Student: The target is a bacterial DUF86 domain-containing protein.

Target sequence: MPKADEVRLRHMLDAGREALGYVQGRSRADLESDTMLARAVVRCLEIIGEAAARTSEATRSRYNQVPWAEMVGMRNSLIHAYFDIDLDTVWATLMDDLPPLIAKVEAILAAAHASGS

Starting nanobody sequence: DVQLVESGGGLVQPGGSLRLSCAASGRTFSDYIMGWFRQAPGKEREFVVAIRSSGRTVDAVSLEGRFTISRDNAKNTVYLQINSLRPEDTAVYYCASRSVFSIIKIPPPKYYDYWGQGTLVTVSS

Co-folded model of the target and the binder:
């Protein structure tokens, strides 16, 4: 795996952990009532999608268990349709989709370290 | 990669109920958002309802809650319970799947990667 792609996976991991940290002890309703929280979480999701967009095709093909195209599409939607963002769907993404992604990226990076990327 | 097979369609009377099944095979069921679409003659496919592996659901507002989706991850199967059937519910019903990280509440059909061949529901008129 190219070193640049390893860095992108680390950015993705860091942003994912940050987003989950922001919502720890919070609820779906907090995304609606706390505009600063909502913006912070959305920014983390944008960073994840940007990292995915910059990852090489070779790496995407190698680790196709990661939903690369969907993450890129998510980032594009967040940037171009901000006022149409559905907070129920953002919350579902944080609760359902993000923890498995973090686990997958952790495993990819661990395997790359063990083989001397 | 994923194969989806619908069953349970048929002819029903108005006011009746029907339960559709969608069996998934070929890969990990739990990594997908599962949905039902329908297509009446001469119309475009329209969204009915979707369910995440967590059990979170979203449904089309126009269907007035008559359609209930459920998911059995152990059997790799999704169900659609259709109640209070009306003649306008006559359509081919399609099971579909898409990957996670969609922030679009009701994505158009082009965002779904795998589709079944459909099962016909006919409500007598």
């Amino acid at each position: 795996m190219p070193k640049a792609d390893e860095v992108r996976l680390r950015h993705m991991l860091d942003a994912g952990r940050e987003a989950l940290g922001y919502v720890q002890g919070r609820s779906r309703a907090d995304l609606e009532s706390d505009t600063m929280l909502a913006r912070a979480v959305v920014r983390c999701l944008e960073i994840i999608g940007e990292a995915a967009a910059r990852t090489s095709e070779a790496t995407r093909s190698r680790y196709n268990q990661v939903p690369w195209a969907e993450m890129v599409g998510m980032r594009n939607s967040l940037i171009h349709a901000y006022f149409d963002i559905d907070l129920d769907t953002v919350w579902a993404t944080l609760m359902d989709d993000l923890p498995p992604l973090i686990a997958k990226v952790e495993a990819i990076l661990a395997a790359a370290h063990a083989s001397g990327s | 990669d994923v194969q989806l097979v619908e069953s349970g369609g048929g002819l029903v009377q108005p006011g009746g109920s029907l339960r559709l099944s969608c069996a998934a095979s070929g890969r990990t069921f739990s990594d997908y958002i599962m949905g039902w679409f329908r297509q009446a003659p001469g119309k475009e496919r329209e969204f009915v309802v979707a369910i995440r592996s967590s059990g979170r659901t979203v449904d089309a507002v126009s269907l007035e809650g008559r359609f209930t989706i459920s998911r059995d991850n152990a059997k790799n199967t999704v169900y659609l319970q259709i109640n209070s059937l009306r003649p306008e519910d006559t359509a081919v019903y399609y099971c579909a799947s898409r990957s996670v990280f969609s922030i679009i509440k009701i994505p158009p059909p082009k965002y779904y990667d795998y589709w079944g061949q459909g099962t016909l529901v006919t409500v007598s008129s």

Tutor: Every structure and outcome here is a prediction, and none comes from measurement.

Student: Numbering sequentially along each chain, what does Arg52→Lys in the binder's CDR2 do?

Tutor: It is expected to reduce affinity greatly. Arg52 rests against target Ala92 and forms a salt bridge with target Asp97, whereas the lysine variant has no reliable placement. The charge is preserved, so arginine's reach or its broad hydrogen-bonding tip probably matters.

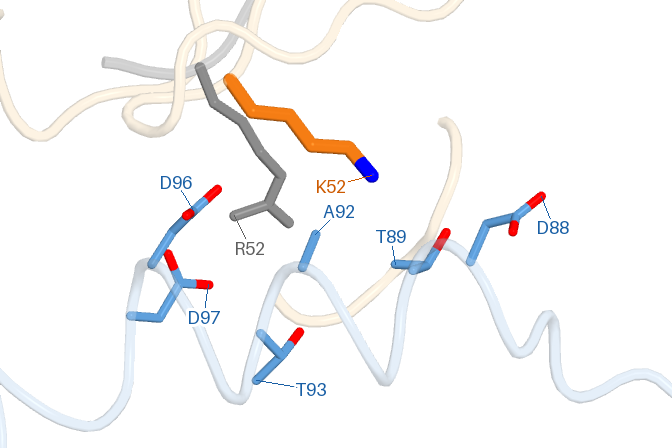
Arg52→Lys overlaid on the earlier pose near target Ala92, Asp96 and Asp97, with the old side chain gray, the new one orange and target residues blue. Each close-up shows one of several predicted models, with close polar atoms joined by dashes; the discussion ignores those that don't recur across predictions.

Student: What about Phe101→Thr + Ile103→Ala, in CDR3?

Tutor: Predicted affinity is far lower. Phe101 nestles among target residues including Pro67, Met71, Met74, Leu98 and Leu101, while Ile103 meets target Met74, Ser77 and Leu78. With both shortened, no convincing complex emerges, perhaps because this largely hydrophobic surface is left uncovered.

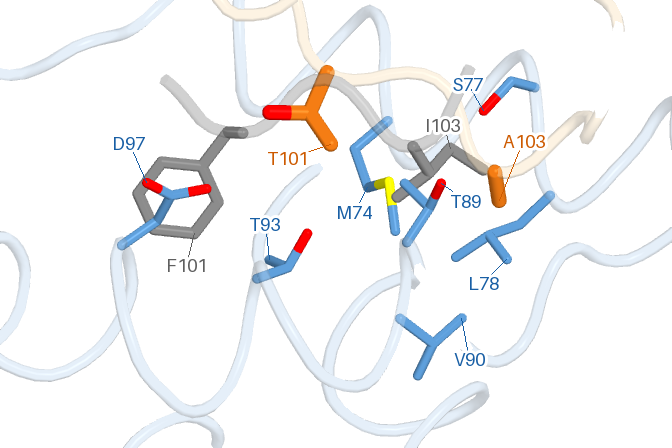
Phe101→Thr + Ile103→Ala beside target Met74, Leu78 and Thr93.

Student: And Asp31→Ser + Phe101→His?

Tutor: That design is much less likely to bind, by the model. Asp31, in CDR1, only grazes target Lys104. Histidine keeps a ring at 101 but is smaller and more polar, which may suit the target's methionines poorly. The new pose is uncertain, and the two effects cannot be separated.

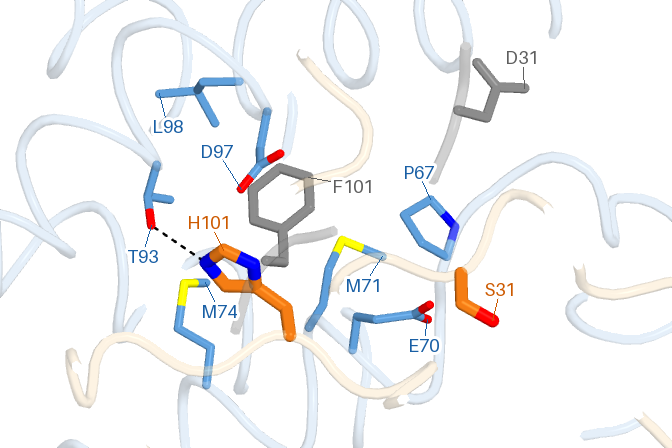
Asp31→Ser + Phe101→His with target Pro67, Met71 and Met74.

Student: How does Arg56→Ser + Ile103→Asn fare?

Tutor: It comes out far behind in the prediction, with no dependable pose. Arg56, in CDR2, lies against target Ala92 and pairs with target Asp96. Serine cannot form that salt bridge, and asparagine would bring a polar amide toward target Met74 and Leu78. Either could be costly.

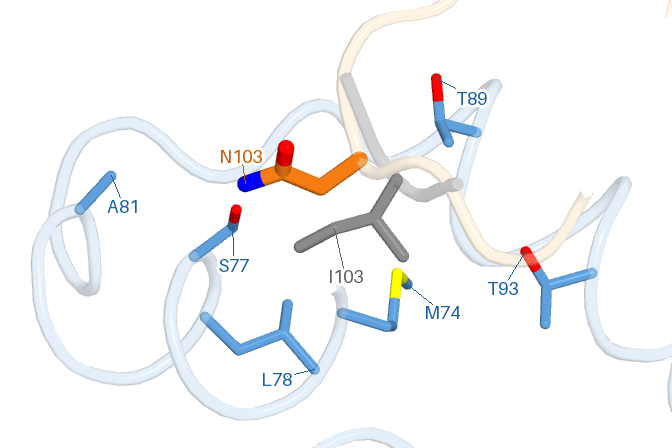
Ile103→Asn near target Met74, Ser77 and Leu78.

Student: What happens with Phe101→Leu + Lys105→Asn?

Tutor: Expected affinity drops sharply, and the binder's position becomes unclear. Leucine is hydrophobic but lacks phenylalanine's broad face. Lys105, in CDR3, leans on Asp86 in a target loop, so asparagine also removes a positive charge beside an acid.

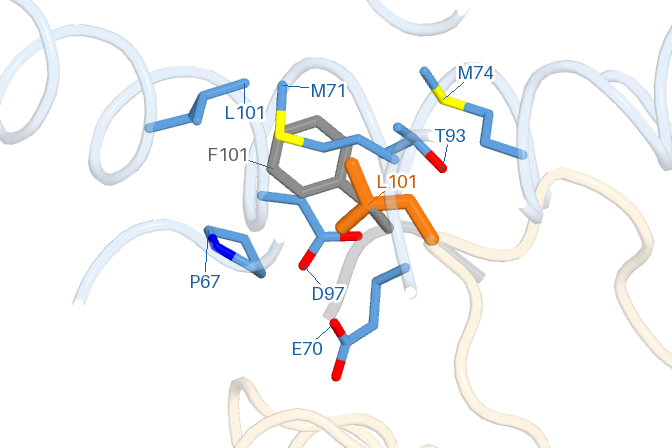
Phe101→Leu among target Pro67, Met71, Met74 and Leu101.

Student: And Arg56→Lys + Ile104→Ser?

Tutor: Predicted affinity is much lower. Lysine could in principle retain the salt bridge to target Asp96, and Ile104 only brushes target Thr89, yet no trustworthy pose results. The old contacts do not readily explain so large a loss.

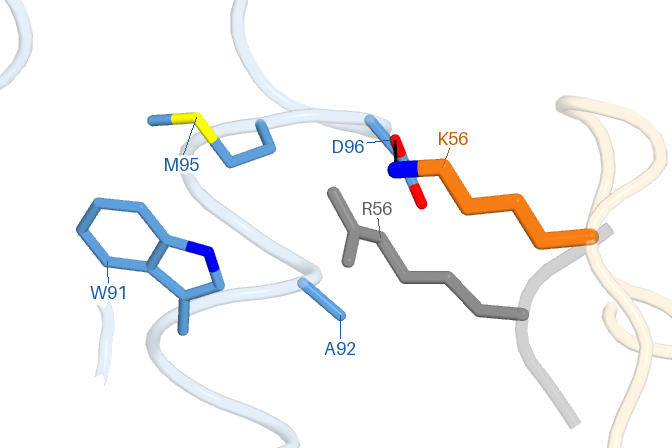
Arg56→Lys beside target Ala92 and Asp96.

Student: What does Phe101→Arg + Lys105→Tyr give?

Tutor: A design far less likely to bind, by the model, and without a settled placement. Arginine would put a charge into Phe101's mostly nonpolar surroundings, while tyrosine removes the charge next to target Asp86. Both are plausible penalties.

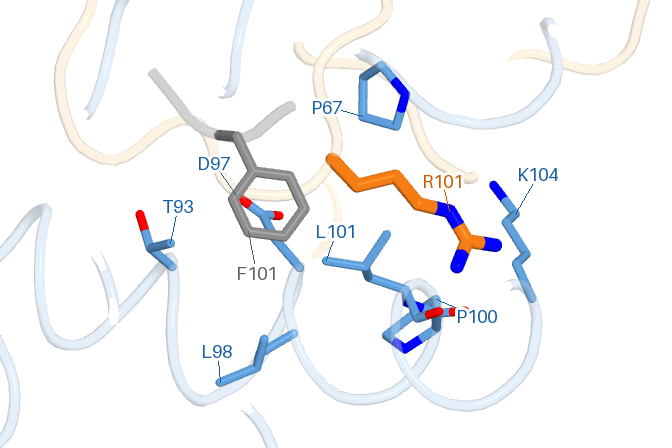
Phe101→Arg overlaid on the earlier pose near target Pro67, Asp97 and Leu101.

Student: How about Arg56→Leu + Ile103→Val?

Tutor: The pair is expected to reduce affinity greatly. Leucine cannot make the salt bridge to target Asp96, and valine offers less surface to target Met74 and Leu78. With no reliable complex to inspect, either explanation remains an inference.

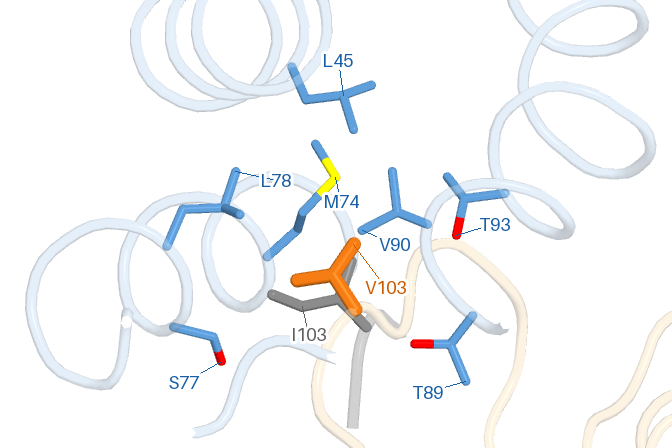
Ile103→Val near target Met74, Ser77 and Leu78.

Student: What does Lys105→Leu do alone?

Tutor: It falls far behind in the prediction, so the starting nanobody remains the best design so far. Lysine lies against target Asp86, and the leucine variant finds no convincing pose. This suggests that a nonpolar side chain cannot stand in for a long, positive one there.

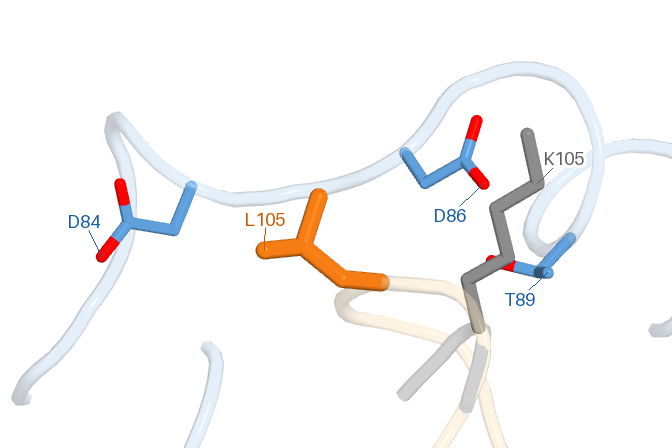
Lys105→Leu beside target Asp84, Asp86 and Thr89.

Student: And Ile103→Leu + Ile104→Arg?

Tutor: Predicted affinity is far higher, making this the best design so far. Leu103 keeps target Met74 and Leu78, reaches target Leu45, Ile85, Val90 and Thr93, and forms a backbone-to-backbone hydrogen bond with target Asp86. Where Ile104 hardly met the target, Arg104 hydrogen-bonds to its Ser77, lies against its Asp84 and makes a backbone hydrogen bond with its Thr89.

Elsewhere, binder Tyr32 and Arg52 gain hydrogen bonds to target Glu70 and Thr93, respectively, and binder Asp113 is no longer near the like charge of Glu70. Phe101 gives up target Leu98 and its backbone bond to target Asp97. The loop seems to settle differently, though neither replacement can take sole credit.

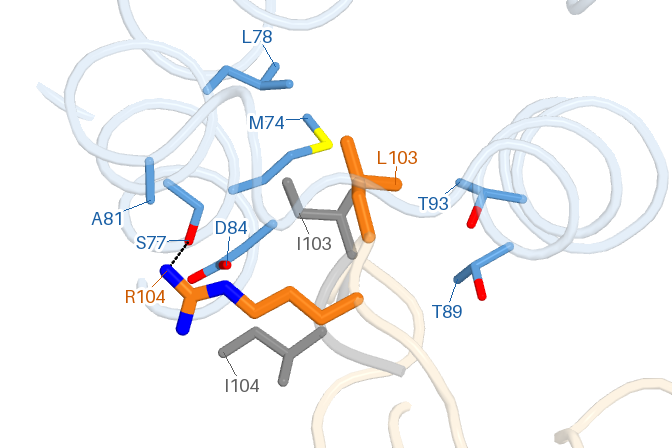
Ile103→Leu + Ile104→Arg with target Met74, Ser77, Leu78 and Asp84.

Student: With those two carried forward, what does Arg52→Phe + Phe101→Tyr do?

Tutor: It makes binding much less likely, by the model, and leaves the pose uncertain. Arg52 now bonds with target Thr93, Asp96 and Asp97, polar interactions that phenylalanine cannot supply. Tyrosine at 101 also adds a hydroxyl that may be hard to accommodate near the target's methionines.

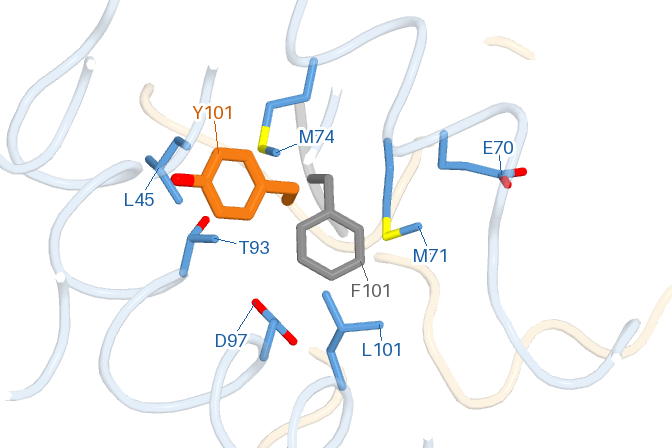
Phe101→Tyr overlaid on the earlier pose near target Met71, Met74 and Leu101.

Student: What about Tyr111→Pro, in CDR3?

Tutor: It is expected to reduce affinity sharply. Tyr111 only skims target Asp84, and proline makes no consistent contact. However, Arg104 loses target Ser77 and Asp84, and Arg52 loses its bond to target Thr93. Val100 gains target Pro67 and Phe101 regains its backbone bond to target Asp97, apparently without compensating. Proline may distort the loop.

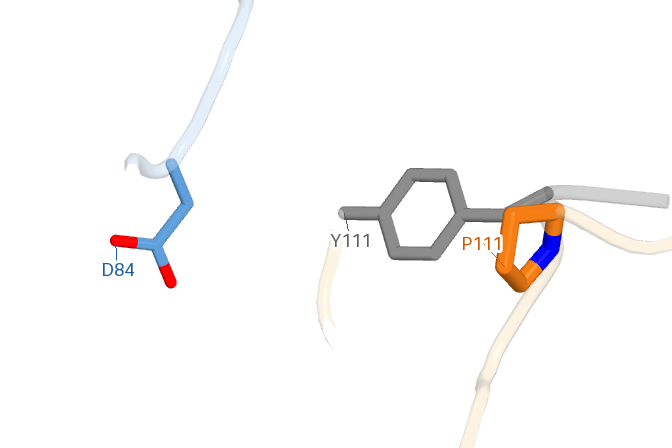
Tyr111→Pro near target Asp84.

Student: And Val100→Ile, in the same loop?

Tutor: It comes out far behind in the prediction. Both side chains rest on target Asp97, but Tyr32 loses its bond to target Glu70, Arg52 loses its bonds to target Thr93 and Asp96, and binder Asp113 again approaches Glu70. These shifts seem to outweigh Arg56's added packing against target Asp96 and Phe101's restored backbone bond.

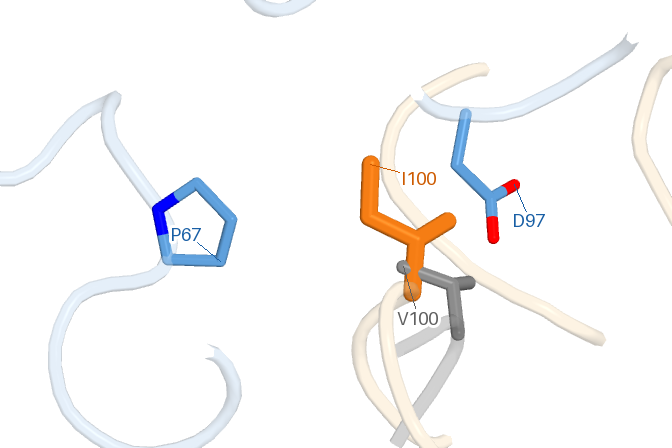
Val100→Ile beside target Pro67 and Asp97.

Student: How does Ser53→Pro, in CDR2, fare?

Tutor: It is expected to enhance affinity and joins the best design so far. Serine and proline both just graze target Asp97, so contacts do not explain the gain. Proline might steady the loop carrying Arg52, Ser54 and Arg56.

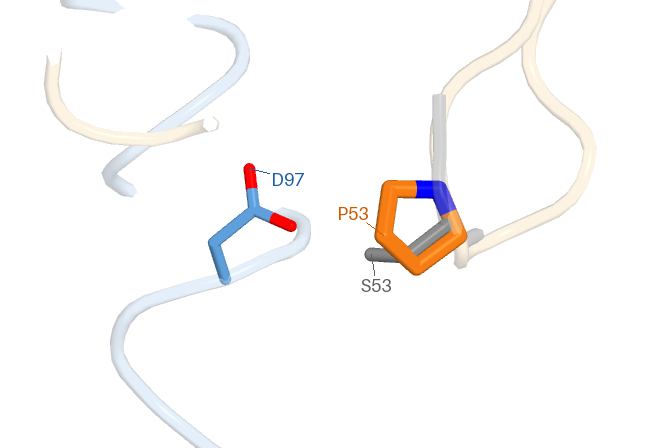
Ser53→Pro near target Asp97.

Student: What follows from Ser54→Asp + Ser99→Phe?

Tutor: Predicted affinity is far lower, with no credible placement. Binder Ser54 hydrogen-bonds to target Asp96, which an aspartate would probably repel. Ser99, in CDR3, sits against target Glu70, where a bulky ring may not fit.

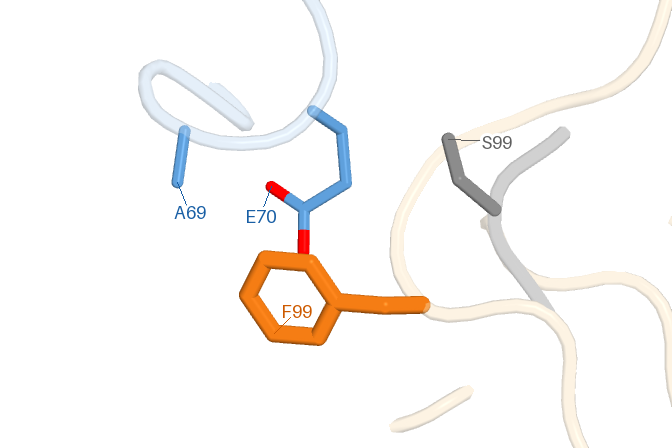
Ser99→Phe overlaid on the earlier pose beside target Ala69 and Glu70.

Student: And Val100→Ile + Ser102→Asp?

Tutor: This trial comes out ahead in the prediction, and both replacements are kept. Ile100 retains valine's backbone hydrogen bond to target Thr93 and its contact with target Asp97. Binder position 102 goes from brushing target Ser77 and Ile85 to brushing target Thr89. Binder Asp31 loses a salt bridge to target Lys104 and nears the like charge of target Glu70, so the contacts leave the gain unexplained. Since Val100→Ile alone fares badly in the earlier trial, its effect may depend on Asp102, Pro53 or both.

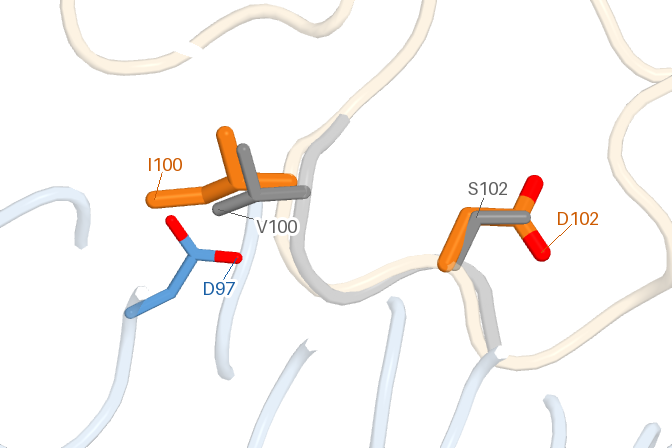
Val100→Ile + Ser102→Asp with target Asp97.

Student: Which design is best overall?

Tutor: The one carrying Ser53→Pro + Val100→Ile + Ser102→Asp + Ile103→Leu + Ile104→Arg. Its predicted affinity is far higher than the starting nanobody's, and its interface is modelled with confidence.

Final sequence: DVQLVESGGGLVQPGGSLRLSCAASGRTFSDYIMGWFRQAPGKEREFVVAIRPSGRTVDAVSLEGRFTISRDNAKNTVYLQINSLRPEDTAVYYCASRSIFDLRKIPPPKYYDYWGQGTLVTVSS

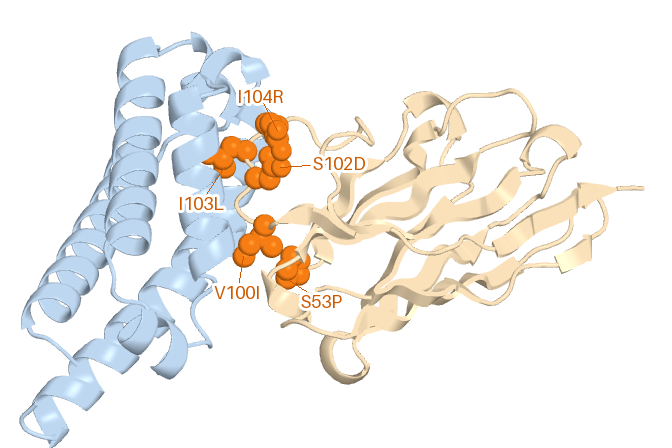
The whole final complex, with the target pale blue, the binder pale orange and side chains that differ from the start as orange spheres.

Student: So what does this target want from a binder?

Tutor: The predictions favor a hydrophobic center, with binder Phe101 against target Pro67, Met71 and Met74, and binder Leu103 against target Met74, Leu78, Ile85 and Val90. Around it they favor positive side chains facing the target's acids: Arg52 at Asp97, Arg56 at Asp96, Arg104 at Asp84 and Lys105 at Asp86. The favored binder also keeps small serines at 54 and 99, Tyr32 for its hydrogen bond, and Pro53 and Tyr111, possibly for loop shape. Ile100 is favored only alongside Pro53 and Asp102.

The clearest things to avoid in the binder are lysine at 52, leucine at 105 and proline at 111, each tried alone. The predictions also disfavor replacing Phe101 or Arg56, making 103 smaller or polar, and adding an acid at 54 or bulk at 99, although that evidence comes only from paired replacements.